Client: An arginine on one of the target's loops stands out here, with the binder's backbone and side chains gathered around it. The target is a molybdenum carrier from Planctomycetia, possibly a single domain of it, and the binder is a 68-residue minibinder.

Target: MLMSLPAKPTSTIKLPAIKIVKRIVSGGQTGVDRTALEVAMAFQIEHGGWCPRGRLAEDGPIPAHFLLQETDSPRYHIRTEWNVRDSDATLILFRNAMSGGTDLTRKFAAQHRKQLLCVDLALGELSEQVVTIRSWLQQHQPAVLNVAGPRASSAPGISLQCREVLASLFRN

Starting binder: MKGYEKLFEKLSEEVTERLFVAYFSFKDSKKQEELLKKVVKLYKESGGNKEKFEKLVKKYIKEVEKEQ

Computed backbone of the complex, before any changes:
Amino acid sequence: MLMSLPAKPTSTIKLPAIKIVKRIVSGGQTGVDRTALEVAMAFQIEHGGWCPRGRLAEDGPIPAHFLLQETDSPRYHIRTEWNVRDSDATLILFRNAMSGGTDLTRKFAAQHRKQLLCVDLALGELSEQVVTIRSWLQQHQPAVLNVAGPRASSAPGISLQCREVLASLFRN
Amino acid sequence: MKGYEKLFEKLSEEVTERLFVAYFSFKDSKKQEELLKKVVKLYKESGGNKEKFEKLVKKYIKEVEKEQ
């Protein structure tokens, strides 16, 4: 009679997302990366992650109040891999198609055998997207969650969509 | 990808990301090595000119992406 076991051996009590995720990490880029850190701060979830040496993003220097650590390299792919490597799971929020650094994040998650969920924000209602993510968090219980997706210039409006999803997720 | 970092530093972040995605998308390590050797060949063809190298690699990676 073990038809619906959780990913971890836990009680039948389902924890809210804010009790599961202890730390949100990203690369600090515009769009999904930055929004994830902003939401973490708004909900008093610890935040961090690796950023490039020099702290540059497409909109210039990443503000110092984002508590990111610099890698030894100014190249984005190094910190992208390190954020996958140094987290328990990766959540990708994207719109329509994956490309660029977002697709590379997916490849690194597979290479490092990390749990991965990709959610296309063009599909379904907000409530359905949130339920999908919540169920995945319940199943895998990641304490350190890497959040990735396109930069703002590649997906106009993605920051607002990402904020709505993540805020709804952590609001309970 | 060990031993090729100096070469990738000569390319934009965009092209580097696309190359890595293509590389990791191959299931066959022989095809992975062929991709890296081709990039070296394109660098030699460019005569070390960064703008020309970037354009050559962009053209090549589009062909690779179509085949995958």

Consultant: That is the target's Arg75. The binder's second helix runs from there across target His77 and Leu104 to Lys107. All structures and outcomes here are computed by a prediction model, and real binding may differ.

Client: Each candidate makes one swap in the parent, the best design so far. What about E13H? Binder Glu13, in the second helix, forms a salt bridge with Arg75, packs against it and Tyr76, and hydrogen-bonds to the Tyr76 backbone.

Consultant: That is expected to reduce affinity greatly, and the model cannot place the binder with confidence. Histidine lacks the negative charge that pairs with arginine, which probably contributes.

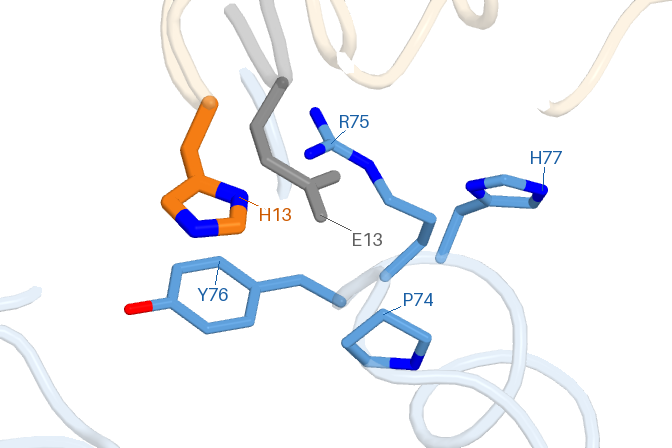
E13H beside target Arg75 and Tyr76, with the old side chain gray, the new one orange and target residues blue. In every panel, a dashed line is a polar contact in that particular model; the description keeps to bonds found in a majority of the models.

Client: And S25D? Farther along that helix, binder Ser25 hydrogen-bonds to Lys107.

Consultant: The modelled interface improves, and this candidate becomes the parent. Asp25 makes a salt bridge with Lys107, while binder Phe24 gains contact with Leu104. A full negative charge likely suits the lysine better than a hydroxyl does.

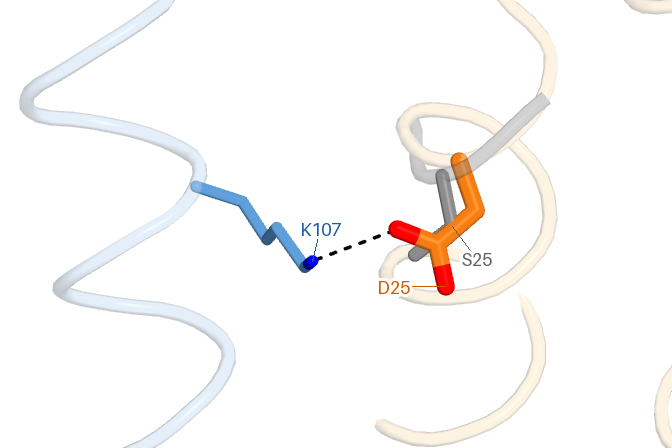
S25D with target Lys107.

Client: What does K10R do? Binder Lys10, in the first helix, only grazes Arg75.

Consultant: Predicted affinity is essentially unchanged, so Lys10 stays. Arginine is just as marginal a contact, and one long, positive side chain seems to serve as well as the other.

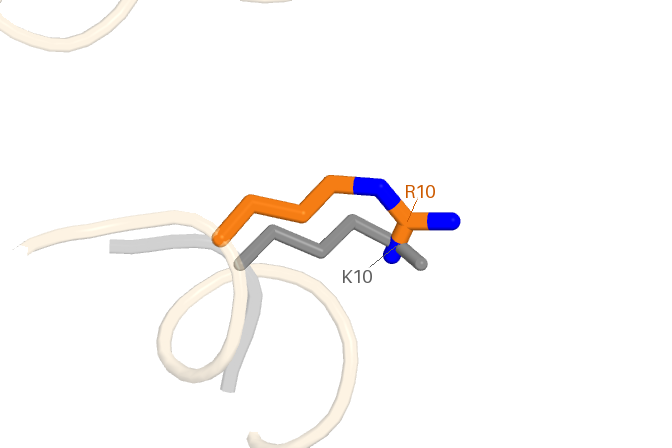
K10R, with no target residue near enough to show.

Client: How about F24T? The binder's Phe24 ring rests against Leu104, Lys107, Phe108 and Gln111.

Consultant: It is computed to be highly unfavorable, with no reliable binding arrangement. Threonine is probably too small to cover this helical patch, where a ring can meet both nonpolar residues and the carbon stems of polar ones.

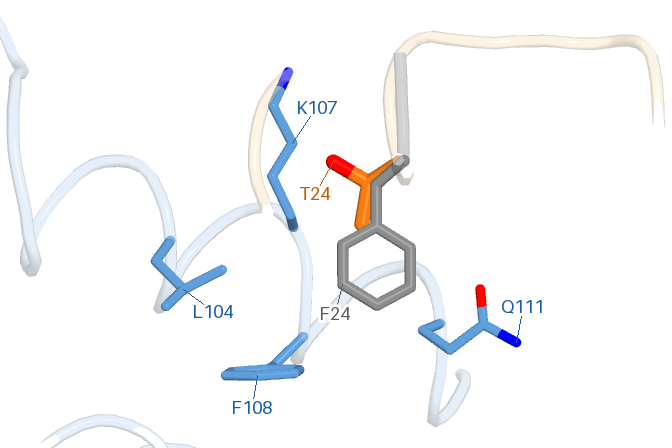
F24T overlaid on the parent's pose, with target Leu104, Lys107, Phe108 and Gln111.

Client: Binder Val21 sits against Asp103, Leu104 and Lys107. What happens with V21M?

Consultant: The modelled interface deteriorates badly, and the binder's position becomes uncertain. Both residues are nonpolar, so shape is the likelier issue: methionine may be too long for a spot that compact valine fits.

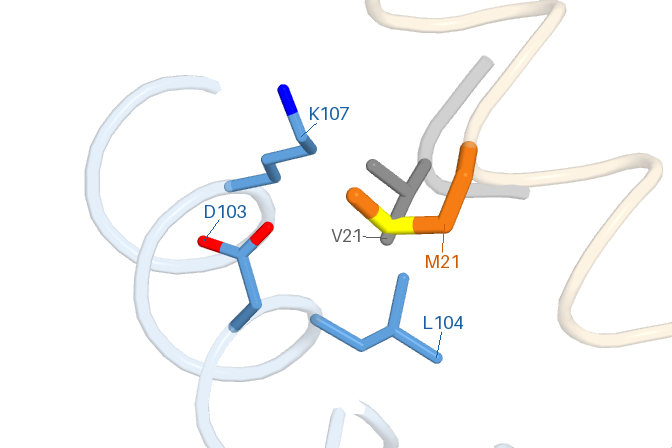
V21M near target Asp103, Leu104 and Lys107.

Client: Then D25Q, at the binder aspartate now paired with Lys107?

Consultant: Expect a steep reduction in affinity; no convincing complex emerges. Glutamine gives up the charge, but serine is also neutral and does hold a pose, so the extra length may matter too.

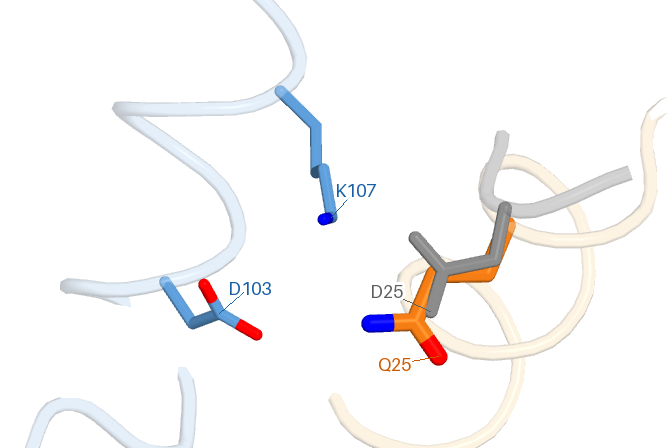
D25Q alongside target Asp103 and Lys107.

Client: What of L35Y? Binder Leu35 is in the third helix and has no persistent contact with the target.

Consultant: This swap is expected to enhance affinity substantially, and it joins Asp25 in the parent. Tyr35 has no persistent contact either, so the contacts do not explain the gain. It might steady the binder's own fold, but that is conjecture.

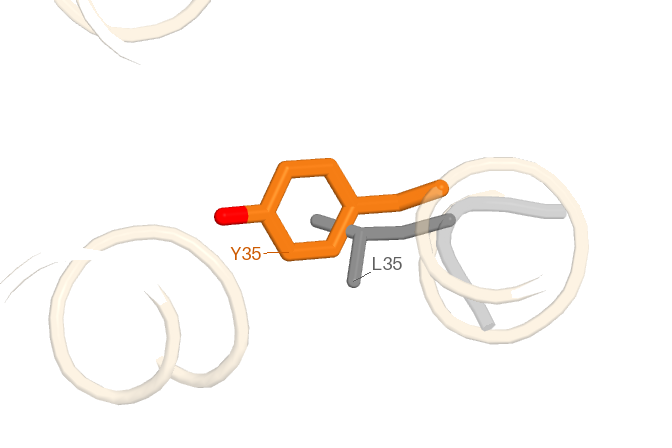
L35Y, with no target residue within drawing range.

Client: And F8Q in the first helix? Binder Phe8 hydrogen-bonds to Arg75 through its backbone.

Consultant: The computed effect is strongly unfavorable. Gln8 hydrogen-bonds to His77 instead, and binder Glu5 loses its own bond to that histidine. Any residue could offer the same backbone group, so the ring presumably helps hold this helix where it can reach Arg75.

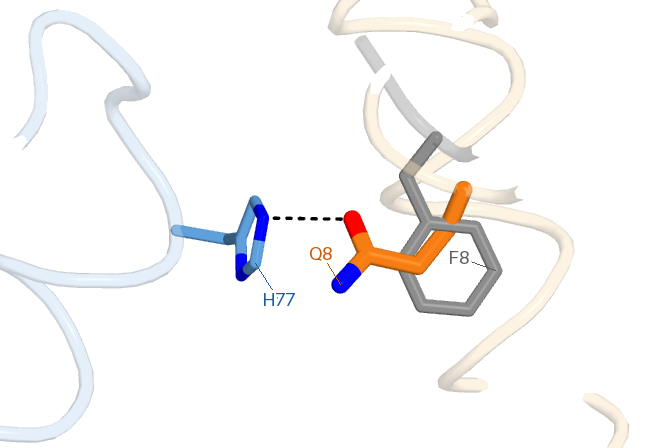
F8Q next to target His77.

Client: How does E17R fare? In this parent, binder Glu17 lies against Gly100, Gly101 and Leu104, hydrogen-bonds to the Gly101 backbone and forms a salt bridge with Arg151.

Consultant: Predicted affinity drops sharply, and the model finds no dependable placement. Gly101 begins a target helix, where exposed backbone NH groups typically welcome a carboxylate. Arginine cannot play that role and would probably repel Arg151.

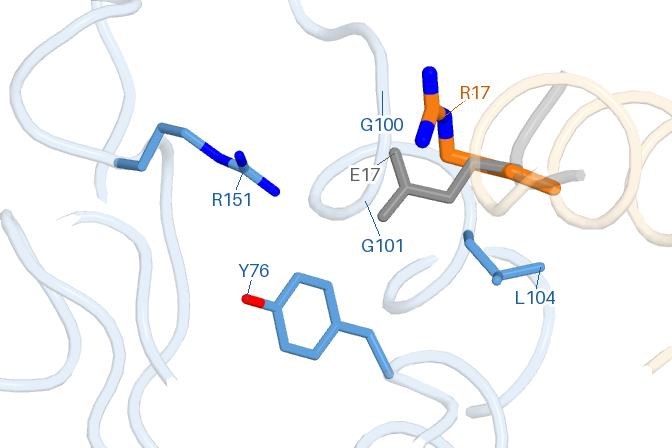
E17R with target Gly100, Gly101, Leu104 and Arg151.

Client: What about F20S? Binder Phe20 leans on His77 and Leu104.

Consultant: Here the modelled interface deteriorates severely, leaving the pose in doubt. A small, polar serine likely leaves a gap where those target side chains had nonpolar cover.

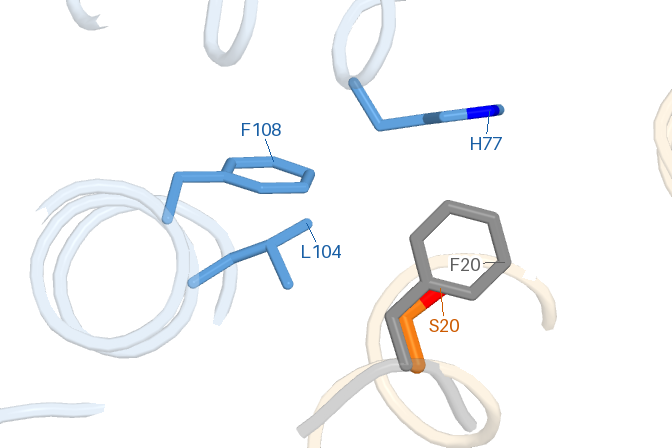
F20S near target His77, Leu104 and Phe108.

Client: And E17S, replacing the binder glutamate that reaches Gly101 and Arg151?

Consultant: It is expected to reduce affinity by a wide margin. Ser17 touches only Gly100, without the hydrogen bond or salt bridge. Serine brings no opposing charge, so repulsion cannot be the whole story at this position; glutamate's reach and acidity both appear to count.

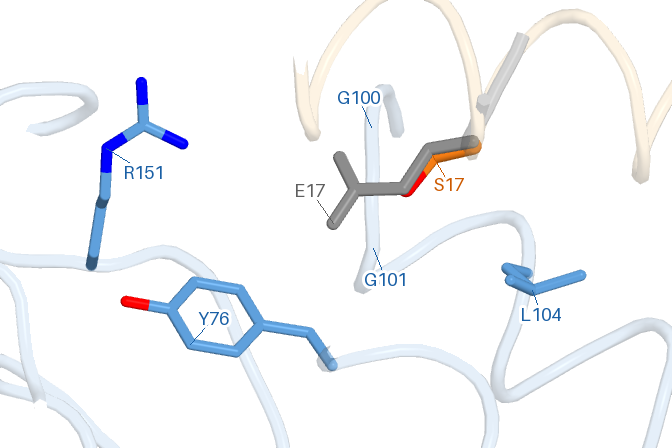
E17S with target Gly100, Gly101, Leu104 and Arg151.

Client: Binder Thr16 hydrogen-bonds to Arg75 and nestles against His77. What does T16Y do?

Consultant: That change is computed to be very unfavorable, and the binder has no well-defined placement. Tyrosine keeps a hydroxyl but carries it much farther out, on a ring that probably crowds this space.

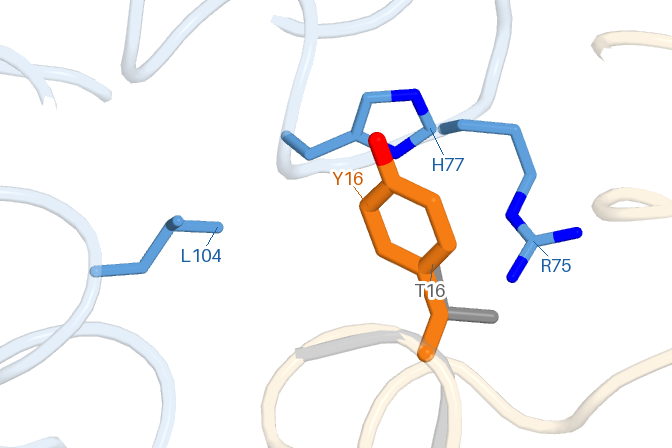
T16Y superposed on the parent's pose, beside target Arg75, His77 and Leu104.

Client: What about S12Y? Binder Ser12, in the loop between the first two helices, just brushes Arg75.

Consultant: A large reduction in affinity is predicted, with no trustworthy pose. Even a light contact can be sensitive: tyrosine may collide with the target loop or distort the binder's turn around Arg75.

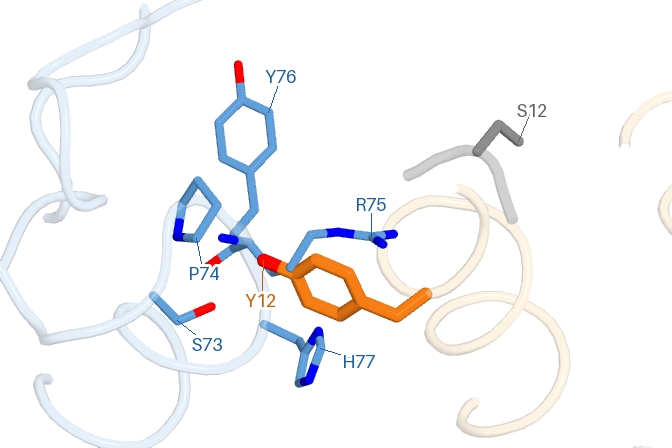
S12Y superposed on the parent's pose, with the target stretch from Ser73 to His77.

Client: And F20L, at the binder ring that meets His77 and Leu104?

Consultant: The modelled interface improves, so Leu20 is carried forward with Asp25 and Tyr35. Leucine keeps both partners, although binder Val21 no longer packs against Lys107. Taken with the serine result, this suggests a need for nonpolar bulk, with leucine perhaps fitting more comfortably than a rigid ring.

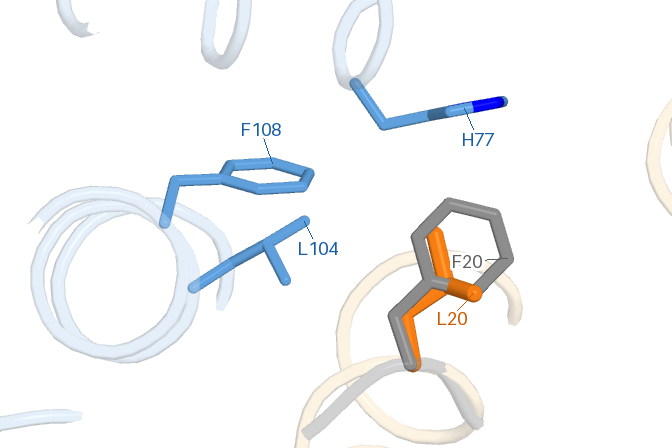
F20L near target His77, Leu104 and Phe108.

Client: How about F24P? Binder Phe24 still covers Leu104, Lys107, Phe108 and Gln111.

Consultant: It comes out strongly unfavorable in the computation. Pro24 hardly reaches Gln111, and Asp25 loses its salt bridge. The contacts rearrange: the backbones of binder Val21 and Tyr23 hydrogen-bond to Lys107, and binder Phe26 meets Gln111. Like threonine, proline removes the broad ring, and it probably disrupts the helix as well.

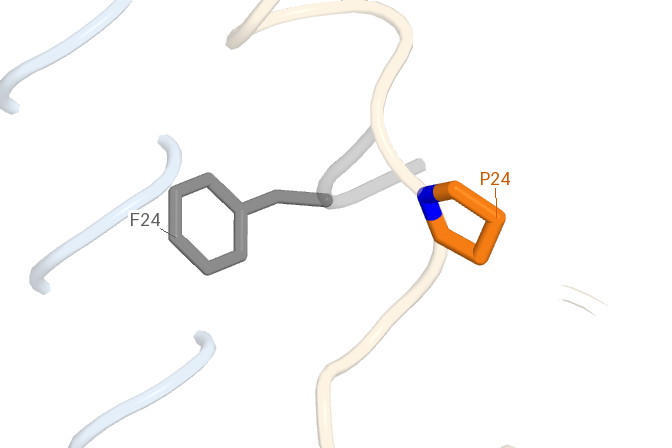
F24P with the parent laid onto the candidate's pose and no target residue near enough to show.

Client: What does E13R give? Binder Glu13 retains its salt bridge to Arg75 and its hold on Tyr76.

Consultant: Expected affinity falls a long way. Arg13 still packs on Tyr76 and finds a hydrogen bond to the Pro74 backbone, but the salt bridge is gone and binder Glu9 stops packing against Arg75. Placing a positive charge beside that arginine likely adds to the cost.

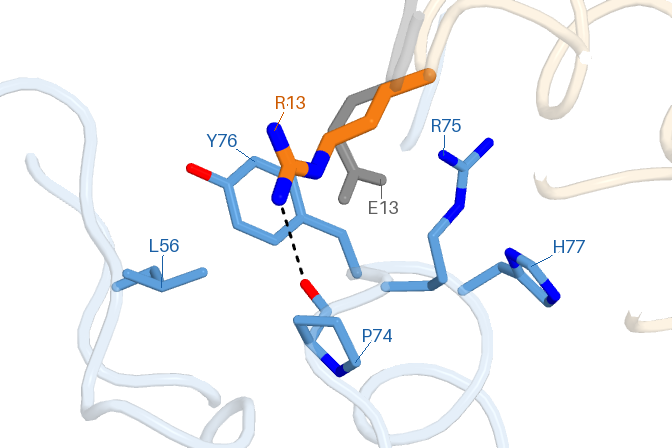
E13R with target Pro74, Arg75 and Tyr76.

Client: And E13S, at that same glutamate against Arg75 and Tyr76?

Consultant: The modelled interface deteriorates, though less than with histidine or arginine. Ser13 only skims those residues, and Glu9 again loses its packing on Arg75. All three replacements remove the carboxylate; serine may cost least because it adds no awkward bulk.

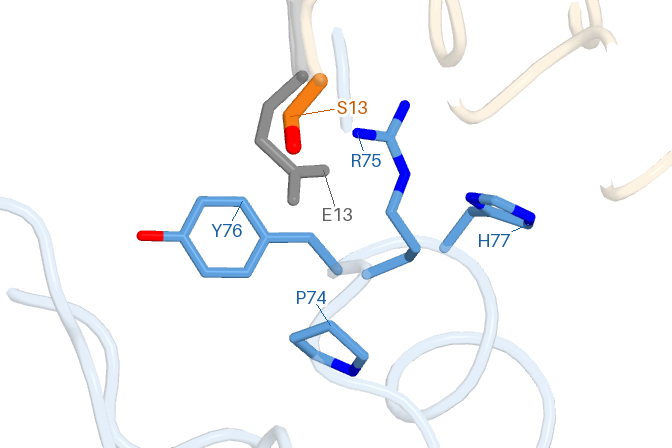
E13S with target Arg75 and Tyr76.

Client: Which design comes out best overall?

Consultant: The one carrying F20L/S25D/L35Y. It is expected to enhance affinity greatly over the start, and its interface is predicted with confidence.

Final binder: MKGYEKLFEKLSEEVTERLLVAYFDFKDSKKQEEYLKKVVKLYKESGGNKEKFEKLVKKYIKEVEKEQ

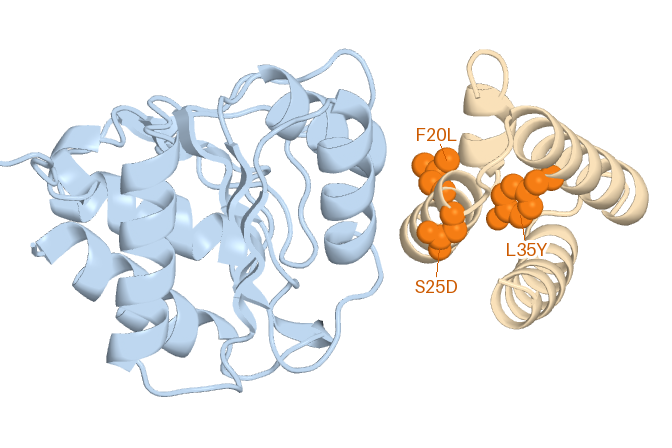
The final complex, with the target pale blue, the binder pale orange and the side chains changed by F20L/S25D/L35Y as orange spheres.

Client: So what does this target want from a binder?

Consultant: The predictions favor a nonpolar helical face flanked by acids. Binder Glu13 pairs with target Arg75, Glu17 meets the backbone of target Gly101, and Asp25 pairs with target Lys107. Arg75 is also cradled by the backbone of binder residues 8, 9, 11 and 12 and by Thr16, so the models prefer keeping Phe8 and small side chains at 12 and 16.

On the nonpolar face, they favor leucine at binder position 20 against target His77 and Leu104, compact valine at 21, and phenylalanine at 24 over target Leu104 through Gln111. Tyrosine at 35 is favored too, without a steady contact, while position 10 accepts lysine or arginine. What they argue against is neutralizing or reversing the acids, enlarging 12, 16 or 21, putting small polar residues at 20 or 24, and breaking into the helix with proline.